Client: What surface of the target does this binder cover?

Consultant: The target is a bacterial protein with an RmlD-like substrate binding domain. The nanobody covers a largely hydrophobic helix face and the neighbouring loops. All structures and binding changes here are computed, not measured.

Client: These are the sequences, each numbered sequentially rather than by an antibody scheme.

Target: MPLDNIPSPSNIIDKLVTYEKIIDVENSLTVIEDMIAVFHKLMEQKATGIFHVTNPGTIRHKEIIEMYQKIVDSSITKEWISNDELVKQGLAVKGRSNNCLQSNNLEKVGIKMRPVKEAVRDTLVKYAKLKENM

Starting nanobody: QVQLVESGGRLVQTGGSLRLSCAASGDTFRIIIVGWFRQAPGKEREFVAAILWNPPGKYYADSVAGRFTISRDNAKNTVALQMNSLKPEDTAIYYCAALVERSRNNFTLYWGQGTQVTVSS

Here is the predicted structure of the unmutated complex.
Amino acid sequence: MPLDNIPSPSNIIDKLVTYEKIIDVENSLTVIEDMIAVFHKLMEQKATGIFHVTNPGTIRHKEIIEMYQKIVDSSITKEWISNDELVKQGLAVKGRSNNCLQSNNLEKVGIKMRPVKEAVRDTLVKYAKLKENM
Amino acid sequence: QVQLVESGGRLVQTGGSLRLSCAASGDTFRIIIVGWFRQAPGKEREFVAAILWNPPGKYYADSVAGRFTISRDNAKNTVALQMNSLKPEDTAIYYCAALVERSRNNFTLYWGQGTQVTVSS
């Protein structure tokens, strides 16, 4: 799922804000602005092949919402469900992996993306500015 | 697999307009972003414009903002670049490219062969 500075129904920011109950997972994700920057760099290098495009590191959904509360709107609240609690309640299979992925083979072609937590924070700052004008 | 075919490049006069088209075929549901890039003789390839497939978002290089418009026609699986107020500096081979998701977080970059745009003074 894309994390974008533009408010929209497909943006993970908007999905997390809308949901009453959220699974607190740690995931890899890709910030849209950085995906476009990678696309730009791959084109400049005339690169070919298959690329794993994610911001390096991981971030929890809870961390994204905590940043949102600090940067965008402090009034939102959420009920958090751990993945382990879902397994206990029979809503998920025990041992279901969180989608944590290492940063990828872009480094082999000389492309470095900024850390995911830095990228998400910057995106939320831009998101907040755009939301003020809506 | 996704295939991209550019069309519409030709000679035009300064101040003129031109519409480029990029026809996408294959698994277009997996396309994340389509972009236009250009390369003038002796210069590096540079970004022109891009359109995010879902959700829709449009991005432009500063050098073309306000003059060029990127758009998408889902019925024809095409992405268009409308180029207005053309300048000799816009002379280049224009390439369409797509970033396509193969599996979660694994992407493939597909390229067209390019279409020549020449703007005469």

Before I order phenylalanine in place of the binder's Asn105, does it hurt binding?

Consultant: No, it is predicted to help. This CDR3 residue keeps its backbone pairing with target Val53 and its contact with His52 and Thr54. It loses a hydrogen bond to His52, but the ring reaches Ser28 and Leu29, probably burying more surface. This variant becomes the template.

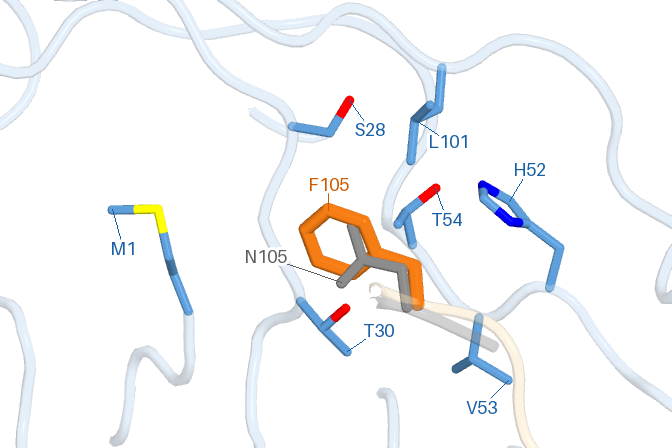
Phenylalanine (orange) in place of Asn105 (gray), with target residues including Ser28, His52 and Thr54 in blue. In every panel, a dashed line is a polar contact in that particular model; some don't hold up in repeat predictions, and the text doesn't count them.

Client: Is binding lost with phenylalanine in place of Asn106?

Consultant: No, it is predicted to be preserved. A hydrogen bond to target His52 gives way to packing against Ile50, His52 and Ser103, apparently an even trade. The template keeps Asn106.

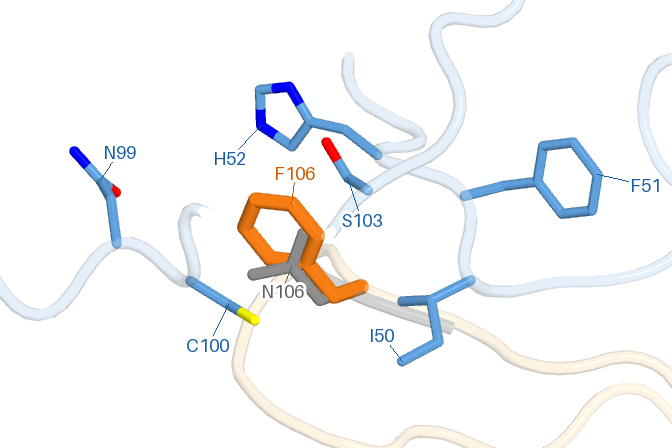
Phenylalanine in place of Asn106, with target Ile50, His52 and Ser103.

Client: Is the binder improved by tyrosine in place of Arg104?

Consultant: It appears not; predicted binding worsens. Arginine only brushes target Asn27 and Ser28, while tyrosine hydrogen-bonds to Asn99. However, the binder's Pro55 loses target Asp4 and Ile32, so the new bond may come with a less favourable fit elsewhere.

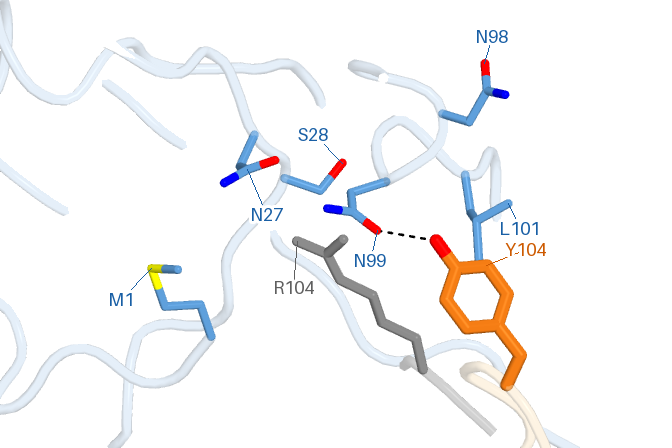
Tyrosine in place of Arg104, with target Asn27, Ser28 and Asn99.

Client: Should I expect proline in place of Phe107 to leave binding intact, or change it?

Consultant: Expect a large change for the worse, with no reliable bound structure. Phe107 rests on target Val53 and pairs its backbone with Phe51. Proline lacks an amide hydrogen and restricts the backbone, which probably disrupts that pairing.

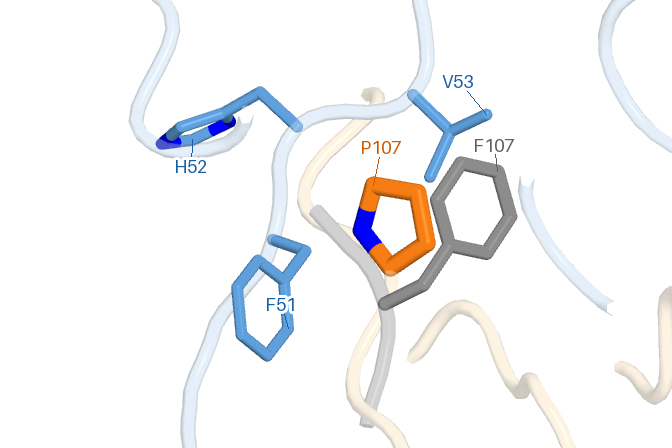
Proline in place of Phe107, with target Phe51, His52 and Val53.

Client: Would leucine in place of Phe105 hurt binding?

Consultant: Yes, predicted binding suffers. Leucine keeps target Ser28, His52 and the Val53 pairing, and adds Leu101 and a hydrogen bond to His52, but gives up Leu29 and Thr54. The binder's Pro55 also loses contacts. A broad ring seems to suit this spot better than a branched chain.

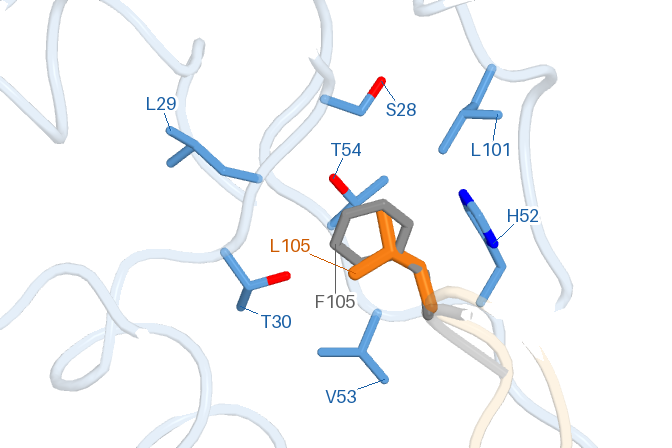
Leucine in place of Phe105, with target Ser28, Leu29, His52, Thr54 and Leu101.

Client: Is binding lost with glutamine in place of Phe105 and asparagine in place of Phe107?

Consultant: Yes, modelled binding declines. Gln105 finds no stable contact. Asn107 still hydrogen-bonds to the backbone of target Phe51 but no longer packs against Val53. Losing hydrophobic surface is a plausible cause, though the two swaps' shares cannot be separated.

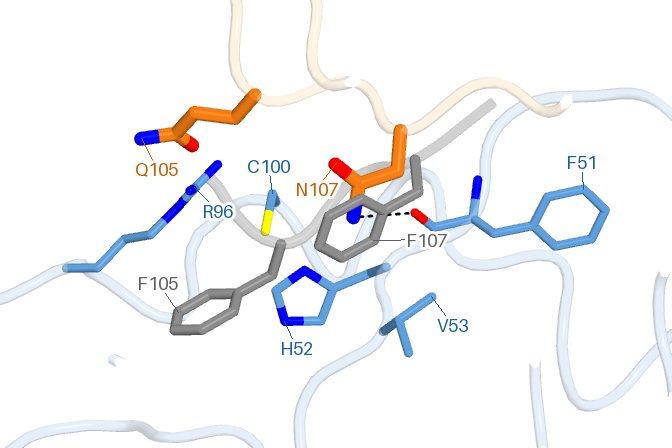
Glutamine and asparagine in place of Phe105 and Phe107, with the old binder laid onto the new pose near target Phe51, His52 and Val53.

Client: Does valine in place of Tyr59 improve the binder?

Consultant: It appears not; the prediction hardly changes. This CDR2 tyrosine lies against target Ile36, which valine only grazes. The binder's Leu52 shifts from target Ile32 to Ile36, perhaps compensating. Tyr59 stays.

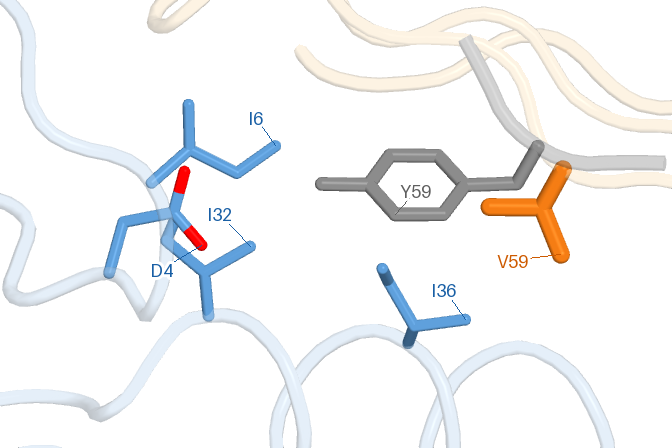
Valine in place of Tyr59, with target Ile32 and Ile36.

Client: Should I expect any change from lysine in place of Thr108 with tyrosine in place of Leu109?

Consultant: Yes, a predicted change for the worse. Lysine packs against target Ile50, which threonine only skims, and tyrosine adds Met43 to leucine's contacts with Phe39 and Leu42. These gains don't explain the decline, and neither swap can be singled out.

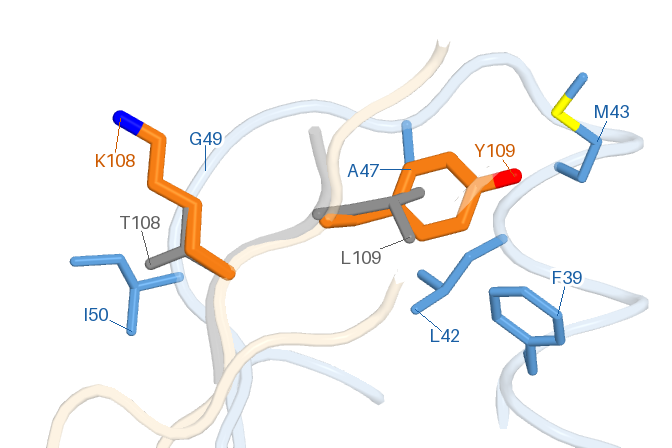
Lysine and tyrosine in place of Thr108 and Leu109, with target Phe39, Leu42, Met43 and Ile50.

Client: Before I order phenylalanine in place of Ile33 with serine in place of Asn106, do they hurt binding?

Consultant: Yes, predicted binding suffers badly, and no convincing pose emerges. Ile33, in CDR1, nestles against target Met35, Ile36 and Phe39, where a ring may be too bulky. Serine may also miss Asn106's hydrogen bond to target His52. Position 106 tolerates phenylalanine, which points suspicion at position 33 without settling it.

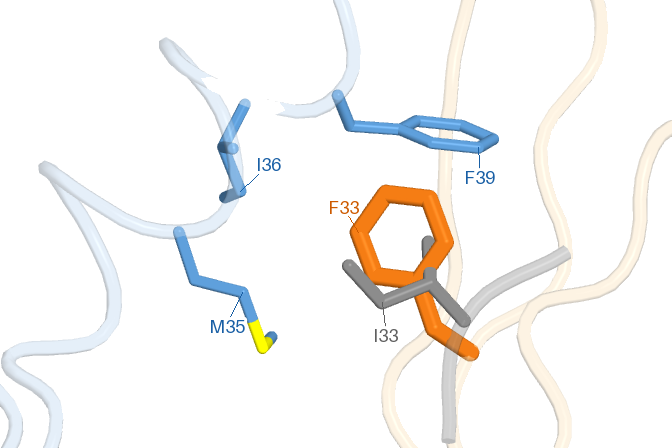
Phenylalanine in place of Ile33, with target Met35, Ile36 and Phe39.

Client: Is binding lost with aspartate in place of Thr108?

Consultant: No, it is predicted to hold. Both short side chains make only glancing contact with target Gly49 and Ile50, so the charge probably has little to act on. The template is unchanged.

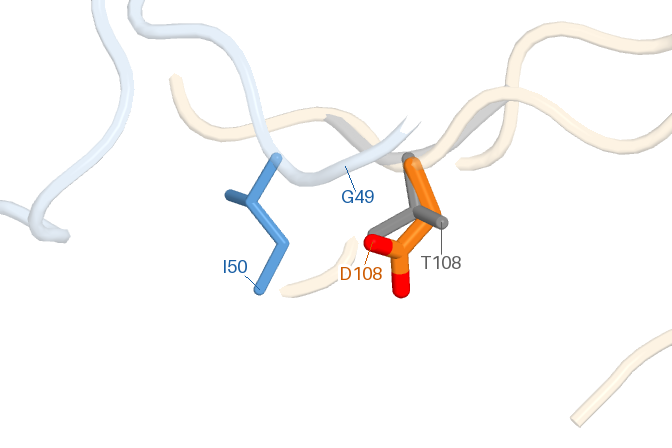
Aspartate in place of Thr108, with target Gly49 and Ile50.

Client: Is the binder improved by phenylalanine in place of Leu52?

Consultant: It appears not; computed binding worsens. The CDR2 ring keeps leucine's contact with target Ile32 and adds Met35. Crowding against the helix is possible, but the contacts give no clear reason.

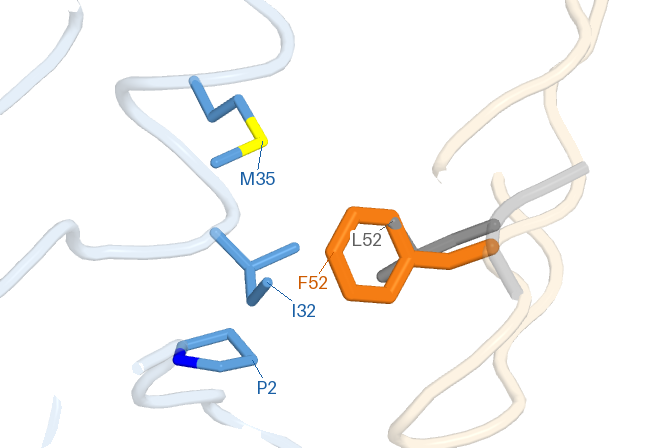
Phenylalanine in place of Leu52, with target Ile32 and Met35.

Client: Will histidine in place of the binder's Ile32, with glutamate in place of Thr108, leave binding intact or change it?

Consultant: Change it, for the better, by prediction. Histidine has less contact with target Met35 than isoleucine does, but glutamate reaches far enough to pack against Ile50. The binder's Leu109 also gains a backbone hydrogen bond to target Gly49. Neither swap can take sole credit, and both enter the template.

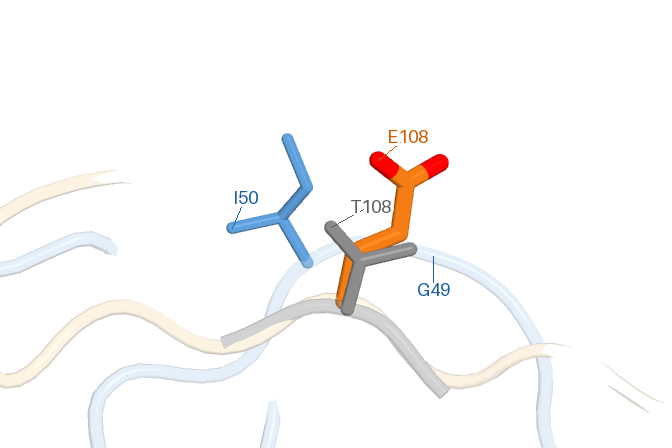
Glutamate in place of Thr108, with target Gly49 and Ile50.

Client: Does putting asparagine back in place of Phe105 hurt binding?

Consultant: Yes, predicted binding suffers. Asparagine keeps target Thr54 and the Val53 pairing but loses Ser28, Leu29 and His52. New packing by the binder's His32 and Asn106 apparently cannot make up for the ring.

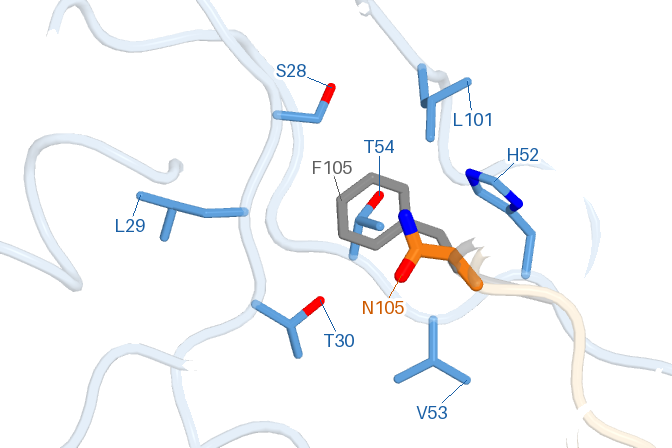
Asparagine in place of Phe105, with target Ser28, Leu29, His52 and Thr54.

Client: Is binding lost with asparagine in place of Gly35 and aspartate in place of Arg104?

Consultant: Yes, it declines sharply in the model. Asparagine presses against target Phe39, which glycine scarcely meets, and burying a polar group there could be costly. Aspartate hydrogen-bonds to target Asn99, as tyrosine does at this position, again in a poorer variant. Either swap could be responsible.

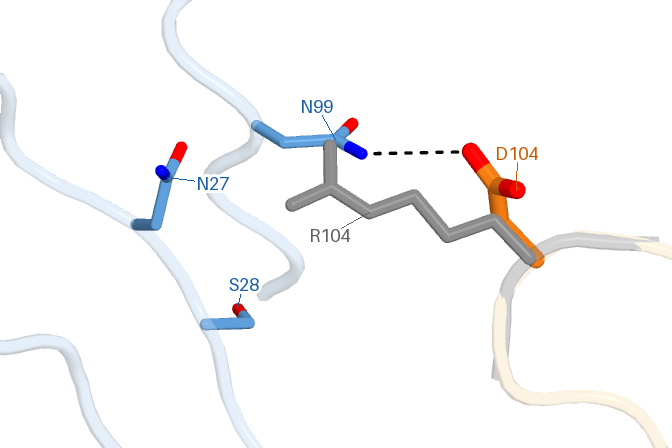
Aspartate in place of Arg104, with target Asn27, Ser28 and Asn99.

Client: Is the binder improved by alanine in place of Pro55?

Consultant: It appears so, in the prediction. This CDR2 proline contacts target Pro2, Asp4 and Ile32, whereas alanine merely brushes Ser10. The binder's His32, Ile33 and Arg45 gain packing on target Met35, Ile36 and Met43, respectively, while Leu109 and Trp111 lose hydrogen bonds to the target's backbone. A less rigid loop may let the binder settle against the helix. This becomes the template.

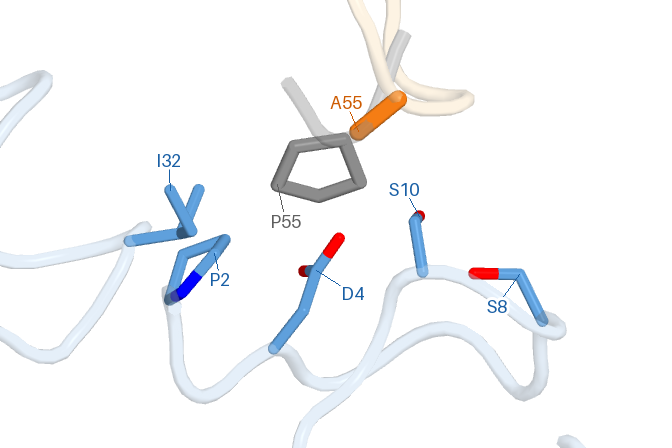
Alanine in place of Pro55, with target Pro2, Asp4, Ser10 and Ile32.

Client: Should I expect lysine in place of Gly57 to leave binding intact, or change it?

Consultant: Expect a change for the worse. Glycine hardly reaches target Ile6, while lysine packs there, forms a salt bridge with Asp4 and hydrogen-bonds to Asn5. But the binder's Pro56 loses target Ile6 and Ser8, and His32 loses target Met35. The loop may need glycine's flexibility more than an exposed salt bridge.

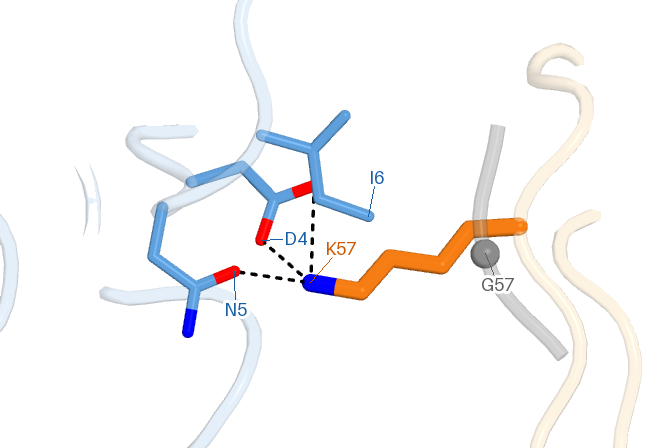
Lysine in place of Gly57, with target Asp4, Asn5 and Ile6.

Client: Which design comes out best?

Consultant: The template carrying His32, Ala55, Phe105 and Glu108. It is predicted to bind far better than the start, with a confidently modelled interface.

Final nanobody: QVQLVESGGRLVQTGGSLRLSCAASGDTFRIHIVGWFRQAPGKEREFVAAILWNAPGKYYADSVAGRFTISRDNAKNTVALQMNSLKPEDTAIYYCAALVERSRFNFELYWGQGTQVTVSS

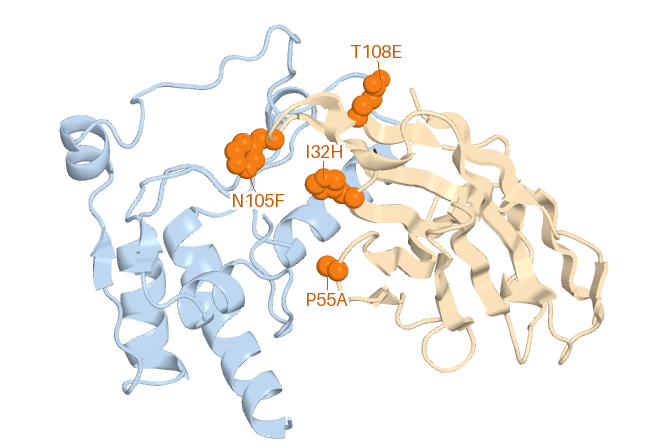
The final complex, with the target pale blue, the binder pale orange and the changed side chains as orange spheres.

Client: What does this target want from a binder?

Consultant: The predictions favour hydrophobic cover for the target's helix, especially Met35, Phe39 and Met43, supplied by the binder's Ile33, Phe37, Ala97, Leu99, Leu109 and Trp111. They also favour CDR3 backbone pairing with target Phe51 and Val53, with an aromatic ring at binder position 105 and phenylalanine retained at 107. Alanine suits 55, and His32 and Glu108 are supported as a pair. Binder positions 59 and 106 allow some variation.

The predictions argue against proline at 107, leucine or small polar residues at 105, phenylalanine at 52, and replacing Gly57 or Arg104 with the residues tried. Larger side chains at 33, 35 and 109 are suspect, though only on evidence from paired swaps. An extra contact alone is no reason to expect tighter binding.